Designing a minibinder against a chlamydial N-acetyltransferase domain protein

A lysine, set between two prolines in a loop, is the most distinctive residue of this site on an N-acetyltransferase domain-containing protein from Chlamydiia. The site also offers several methionines, an isoleucine and scattered charges. All structures here are modelled, and each effect comes from comparing predicted interfaces, with nothing measured.

Target sequence: MNMTISKASLDDWQTVQNLARFYVYDMARYCGFLPGWETPPNGLYTCDDLSSYFTDSDRYSFLIKVDHELAGFVLINKVGSIPEVDWNMGEFFVISKFQGKGVGRTAAEQIFMQFPGLWEVMQIPENKGAIAFWNKVIQRYTNGHFMHTQTLIPKPIAHIMEVLRFDSLLNFNHL

Starting binder, 65 residues: MAEQFTDAELRALIREALAFREIEDVDLDAMSREELEKLFRKYMQGGLFSRFLPGYVEFVREELK

Computed backbone of the complex, before any changes:
Amino acid sequence: MNMTISKASLDDWQTVQNLARFYVYDMARYCGFLPGWETPPNGLYTCDDLSSYFTDSDRYSFLIKVDHELAGFVLINKVGSIPEVDWNMGEFFVISKFQGKGVGRTAAEQIFMQFPGLWEVMQIPENKGAIAFWNKVIQRYTNGHFMHTQTLIPKPIAHIMEVLRFDSLLNFNHL
Amino acid sequence: MAEQFTDAELRALIREALAFREIEDVDLDAMSREELEKLFRKYMQGGLFSRFLPGYVEFVREELK
């Protein structure tokens, strides 16, 4: 099983936008009772317009492939929970066919190496699988040198988010 | 999506996103519609905050009544 991660181009926008509908469906398991997450009346899940990840200089998009088959995407922005954050994992999706096979871990590690600086990854507390995944990946990547904190999204109903923050440039093995 | 909001609505939505991120010293009242739409795309589209946008829209519209 050969995983690749490559910078997406504008030609990939519609592909990512199409795939993101299934990401929204998966997330609705956990977010689905929040306002605005109602099942579409026509049964067609949609995703927010992702075009900024293909056109804006402060946003980045990548395709994940396994043996040349489309397996997911990574969307990165620079808008964290505090102004000092260099990189924020905006959206991270591996399709269910390739889950539990090391694809997500390998993709995340390659992204962290490619984007040096202060990172944040946020998770909803209801999604215990995402929390376990990110803690394991980041613990491994940083050799335990990361901060775990929480932030509050205060409105309309206050919702706590889990936050992992770390510097991807720290040399953990030479000290 | 920004086009569905008044200037007042855009300022209120952007103000919530900036407050969440502890970003200060942005004079939204001095900004043109084009500048507001640029900030809206930057802070409200994609990523974490966009999952809560519908709830924030309802909140902002109630506050502006």

At the start, the binder's third helix sets Arg51 against target Met27 and Trp37, with a salt bridge to Glu91 and a hydrogen bond to Tyr23. Next to it, binder Phe52 lies among target Leu34, Ile153, His159 and Met161. This is the first working design, and each mutant is compared with the working design of the moment.

1. Binder Arg21, in the first helix, is changed to Glu, and predicted affinity falls. The arginine rests against target Val79, whereas the mutant cannot be placed on the target with confidence. A shorter side chain of opposite charge may be a poor substitute against that loop.

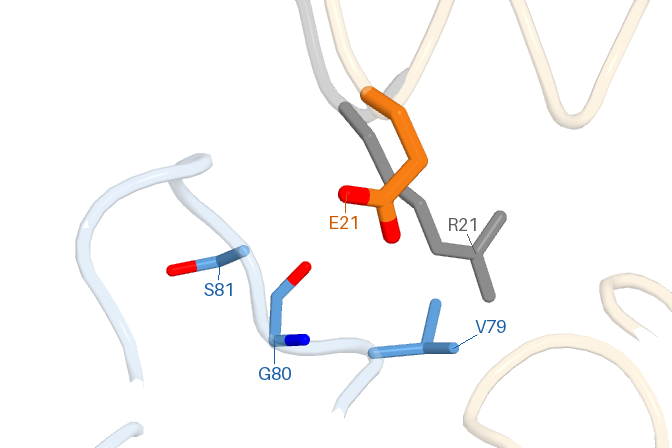
Arg21 to Glu near target Val79, Gly80 and Ser81, with the old side chain gray, the new one orange and target residues blue, as in all close-ups. Dashes in these pictures mark polar contacts in a single prediction; the text counts only contacts that most of the models share.

2. Replacing binder Glu16 with Leu, Tyr56 with Glu and Phe59 with Leu is predicted to weaken binding. All three original residues meet target Lys155: Glu16 through a salt bridge, Phe59 by packing, and Tyr56 by packing and a hydrogen bond to its backbone. Tyr56 also touches target Ile153. No reliable complex emerges, and the loss cannot be assigned to any one replacement.

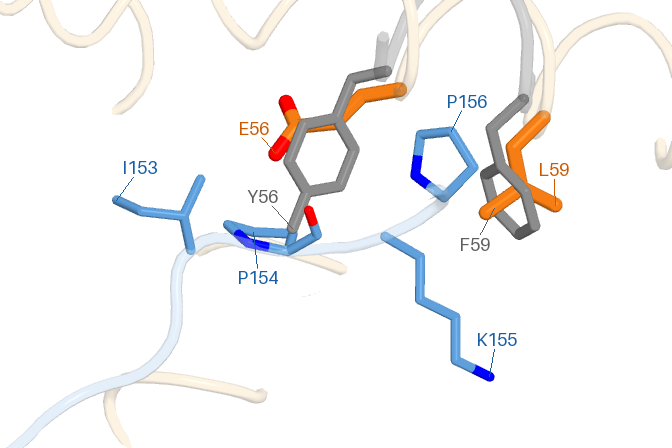
Tyr56 to Glu and Phe59 to Leu beside target Ile153, Pro154, Lys155 and Pro156.

3. With binder Ala19 to Asp, Phe20 to Met and Phe59 to Val, predicted affinity rises sharply. Position 19 has no lasting target contact either way. Met20 keeps target Ile153, trading Thr151 and Leu152 for Pro154, and Val59 shifts the contact at its position from target Lys155 to Pro156. Binder Glu63 now forms a salt bridge with that lysine, while binder Leu48 and Arg51 reach target Gln123 and Cys31, respectively. The smaller side chains may let the binder settle differently against the loop, though the credit is shared. This becomes the working design.

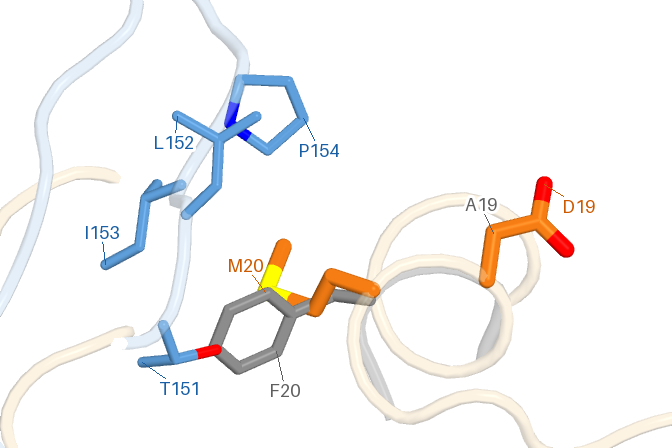
Phe20 to Met and Ala19 to Asp, with target Thr151, Leu152, Ile153 and Pro154.

4. Binder Met20 to Arg, Lys42 to Arg and Gly46 to Ala together are predicted to be very harmful, leaving the binder's position uncertain. Met20 has nonpolar partners in target Ile153 and Pro154. Lys42 touches target Val79 and bonds through its backbone to Arg59, and Gly46 grazes target Tyr53, Arg59 and Glu91. Charge on a nonpolar patch or crowding at the glycine could each contribute.

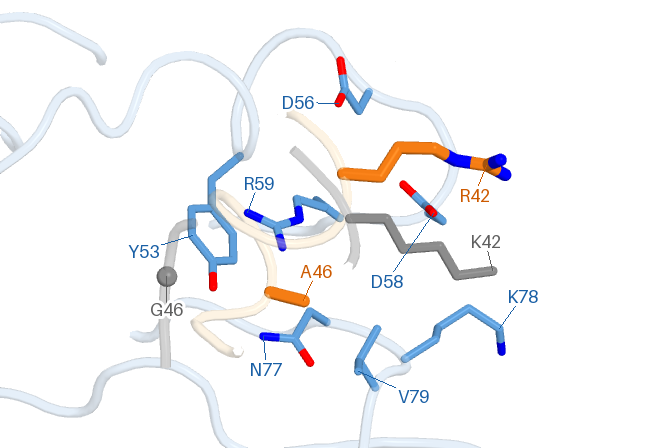
Lys42 to Arg and Gly46 to Ala, overlaid on the earlier pose, with target Tyr53, Asp56, Asp58, Arg59 and Val79 among the residues drawn.

5. Changing binder Glu16 to Pro, Lys42 to Arg and Tyr43 to Phe lowers predicted affinity greatly. The model finds no convincing placement. The two second-helix replacements are conservative, and both original residues touch target Val79. Proline is the most drastic change, since it removes the charge that pairs with target Lys155 and may distort the first helix, but it is not tested alone.

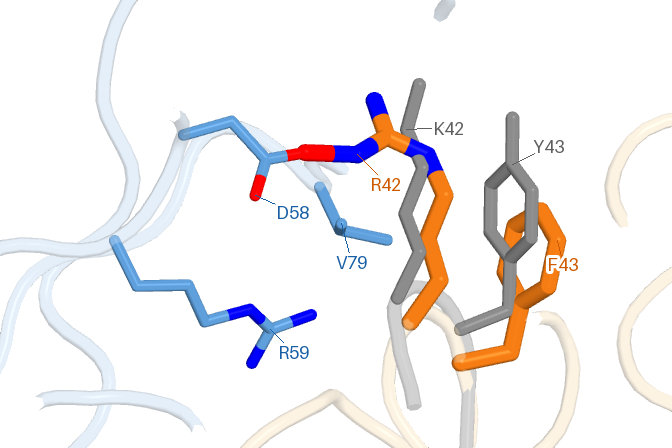
Lys42 to Arg and Tyr43 to Phe near target Asp58, Arg59 and Val79.

6. Binder Glu16 to Asn, on its own, is predicted to weaken binding severely. The salt bridge to target Lys155 disappears, and the neutral amide only brushes the lysine, which binder Val59 now contacts. Farther away, binder Leu48 loses target Met122, and binder Arg51 loses target Cys31 and its hydrogen bond to Tyr23. The charge pair seems to help hold the wider interface in register.

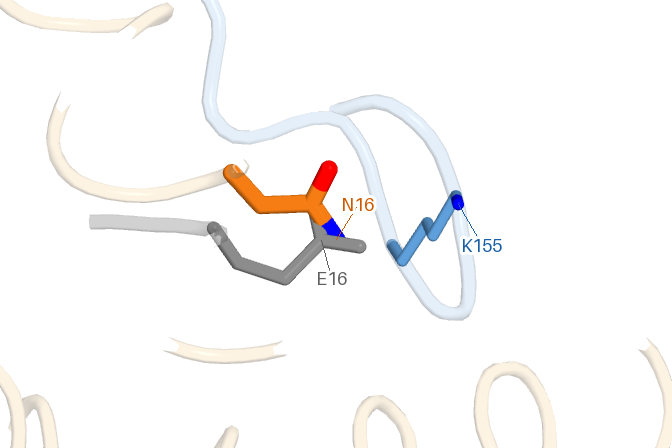
Glu16 to Asn beside target Lys155.

7. When binder Glu58 becomes Tyr, predicted affinity is much lower. The glutamate, in the third helix, only skims target Pro35, and the tyrosine finds no stable partner. Binder Leu48 also loses target Gln123, but these small differences do not explain so large a drop.

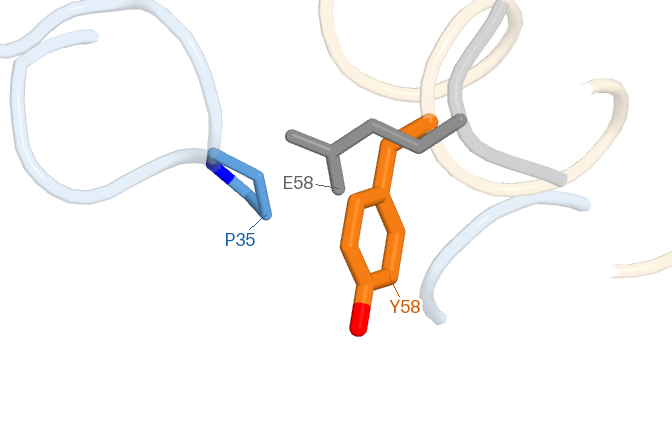
Glu58 to Tyr near target Pro35.

8. Three aromatic replacements in the binder, Glu16 to Trp, Gly46 to Tyr and Phe52 to Tyr, are predicted to be highly damaging. The complex is no longer well defined. This mutant gives up the acid at position 16, adds a ring where a glycine approaches the target, and brings a hydroxyl to the mostly nonpolar pocket around Phe52. Any of these might be responsible.

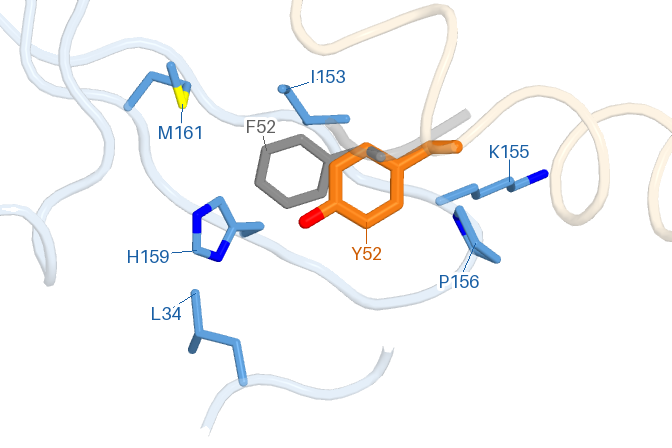
Phe52 to Tyr among target Leu34, Ile153, Lys155, Pro156, His159 and Met161.

9. Binder Gln45, in the loop before the third helix, is replaced by Trp, and predicted affinity falls steeply. Its backbone hydrogen bond switches from target Arg59 to Tyr53, and the indole lies against target Asp48. Binder Leu48 exchanges target Gln123 for Ile153, while binder Arg51 loses target Cys31 and gains a hydrogen bond to the backbone of Gly90. The bulky ring apparently shifts the loop and helix, and the new contacts do not compensate.

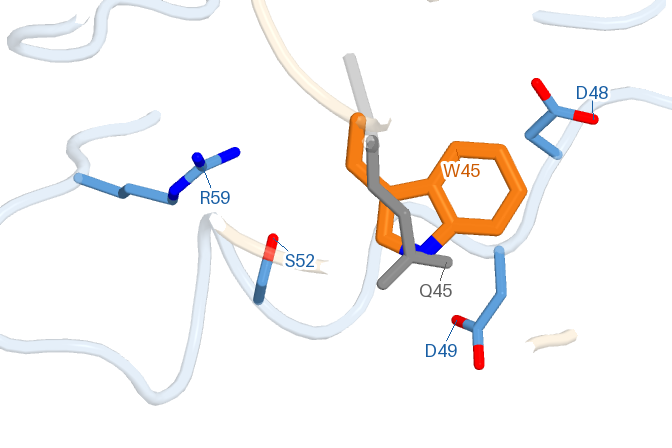
Gln45 to Trp with target Asp48, Asp49, Ser52 and Arg59.

10. Binder Gly55 to Asp is predicted to weaken binding greatly. This third-helix glycine lightly touches target Pro35 and Pro156, and the mutant has no trustworthy docked position. There may be little room for a side chain between the prolines, and neither offers a partner for a charge.

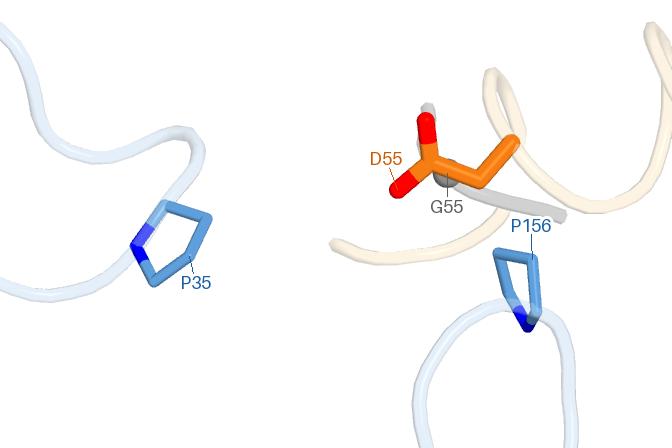
Gly55 to Asp with target Pro35 and Pro156.

11. Exchanging binder Leu48 for Gln is predicted to be helpful. The leucine, early in the third helix, touches target Met122, Gln123 and Met161. Glutamine lets go of Gln123 but keeps both methionines and adds a hydrogen bond to the Met122 backbone. Its methylenes presumably preserve the packing while its amide satisfies a polar group that leucine cannot. The working design now carries Gln48.

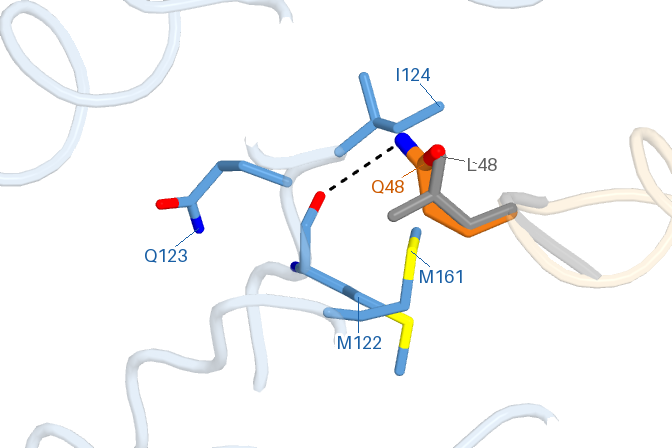
Leu48 to Gln against target Met122, Gln123, Ile124 and Met161.

12. For binder Met1 to Arg, Glu16 to Trp and Phe52 to Thr, predicted affinity is far lower, and the docking is unresolved. Met1 makes only glancing contact with target Asp48. The likelier causes are the missing salt bridge to target Lys155 and a threonine too small to fill the phenylalanine's pocket, although the mutant does not separate them.

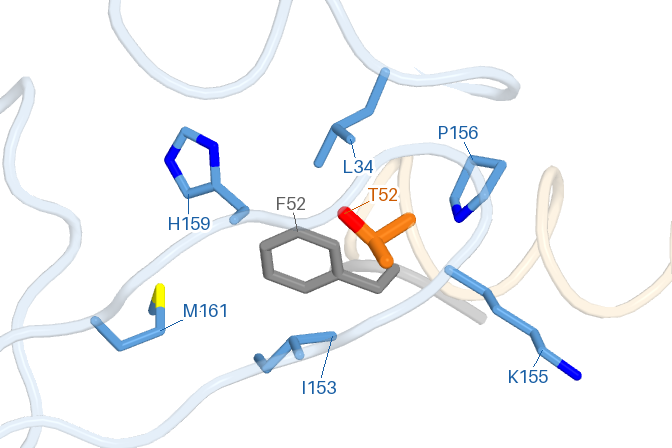
Phe52 to Thr, overlaid on the earlier pose, among target Leu34, Ile153, Lys155, Pro156, His159 and Met161.

13. The combination of binder Gln45 to His, Phe52 to Leu and Gly55 to Ser is predicted to be very harmful. The model cannot settle on a binding mode. Leucine stays nonpolar but lacks the flat ring, serine adds bulk near the two target prolines, and histidine alters the residue whose backbone bonds to target Arg59. Their individual costs are unknown.

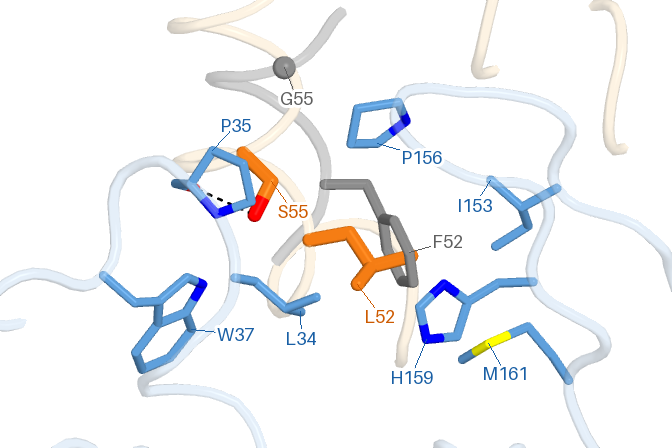
Phe52 to Leu and Gly55 to Ser, with target Leu34, Pro35, Trp37, Ile153, Pro156, His159 and Met161.

14. Returning binder Met20 to Phe leaves predicted affinity about the same. The ring spreads across target Ser81, Met122, Thr151, Leu152 and Ile153, where methionine meets Ile153 and Pro154. Meanwhile, binder Arg21 loses target Ser81, and binder Tyr56 loses its hydrogen bond to the target Lys155 backbone. These changes may cancel, and the result suggests that Met20 alone does not account for the gain in mutant 3. The working design keeps methionine.

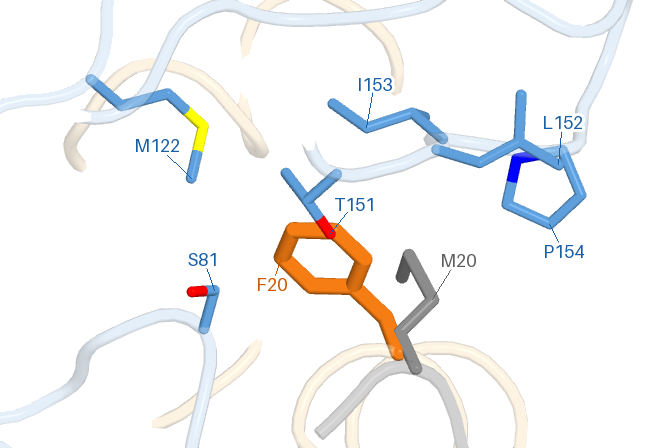
Met20 to Phe with target Ser81, Met122, Thr151, Leu152, Ile153 and Pro154.

15. Binder Ala8 to Glu, Glu16 to Asp and Phe49 to Met together are predicted to strengthen binding. Position 8 makes no persistent target contact before or after, and Met49 only grazes target Ile153, against which the phenylalanine packs. Binder Met20 loses that isoleucine, binder Tyr56 loses its hydrogen bond to the target Lys155 backbone, and binder Glu58 no longer packs against target Pro35. The contacts therefore do not explain the gain. Asp16 does keep the salt bridge to target Lys155, unlike the similarly sized Asn, which suggests that charge matters more than length here. All three replacements enter the working design.

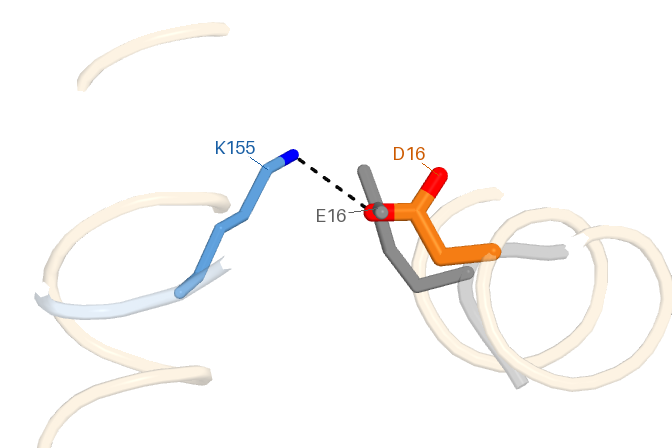
Glu16 to Asp beside target Lys155.

16. With binder Arg41 to Phe, Gln45 to Leu and Glu58 to Asp, predicted affinity drops heavily, and no dependable complex is found. Arg41, in the second helix, forms a salt bridge with target Asp56 that phenylalanine cannot make. The backbones of both Arg41 and Gln45 bond to target Arg59, while Glu58 just reaches target Pro35. Two greasy side chains plausibly suit this charged patch poorly, but no replacement is isolated.

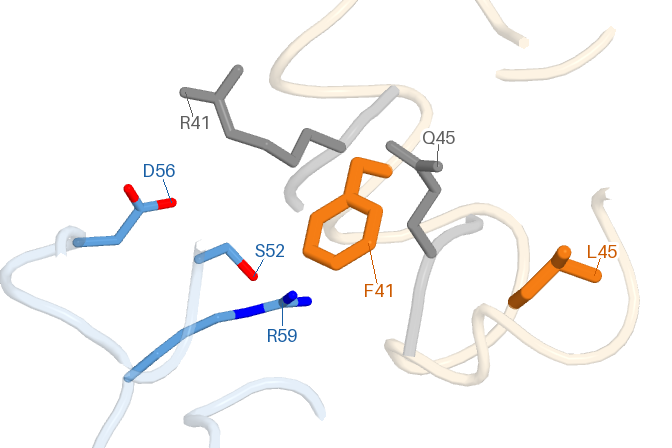
Arg41 to Phe and Gln45 to Leu, overlaid on the earlier pose, near target Ser52, Asp56 and Arg59.

17. Binder Phe52 to Met, with nothing else altered, is predicted to weaken binding drastically. The ring sits among target Leu34, Ile153, Pro156, His159 and Met161, and with methionine the binder's placement becomes doubtful. Nonpolar character alone seems insufficient. The pocket probably favors the shape of an unsubstituted ring, which fits the losses in the mutants carrying Tyr, Thr or Leu here.

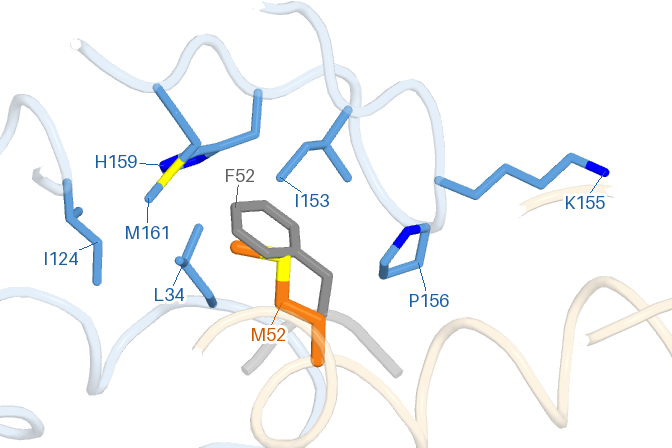
Phe52 to Met among target Leu34, Ile124, Ile153, Lys155, Pro156, His159 and Met161.

The best design overall is mutant 15, which has a confidently modelled interface and much higher predicted affinity than the start. It carries Ala8 to Glu, Glu16 to Asp, Ala19 to Asp, Phe20 to Met, Leu48 to Gln, Phe49 to Met and Phe59 to Val.

Final binder: MAEQFTDEELRALIRDALDMREIEDVDLDAMSREELEKLFRKYMQGGQMSRFLPGYVEVVREELK

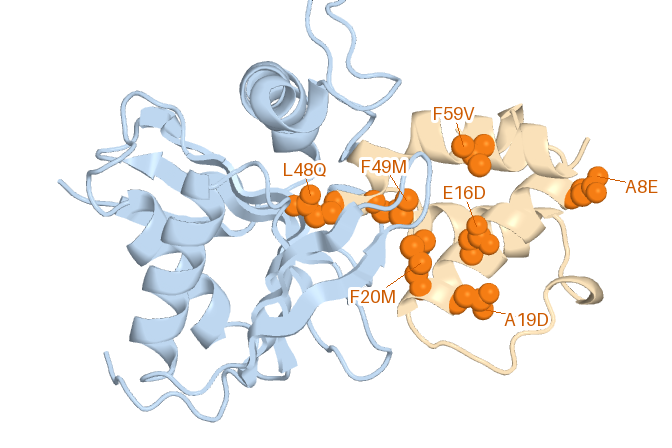
The whole final complex, with the target pale blue, the binder pale orange and side chains that differ from the start as orange spheres.

For this target, the predictions favor a third helix with Phe52 in the pocket bounded by target Leu34, Ile153 and Met161, and Gln48 bonding to the target Met122 backbone. Binder Arg51 links target Tyr23, Trp37 and Glu91, though it is never varied. Target Lys155 is best met by an acid at binder position 16, with Glu63 as a second partner and Tyr56 and Val59 packing along the same loop. Binder position 20 accepts either Met or Phe.

Elsewhere, the models favor keeping binder Arg21 against target Val79, binder Arg41 opposite target Asp56, and the backbone bonds from binder residues 41, 42 and 45 to target Arg59. They disfavor a neutral residue at binder position 16, an acid at 21 or in place of Gly55, a large aromatic at 45 or 58, and every substitute tried for Phe52. Extra contacts alone do not reliably raise predicted affinity, and even lightly touching positions can be costly to change.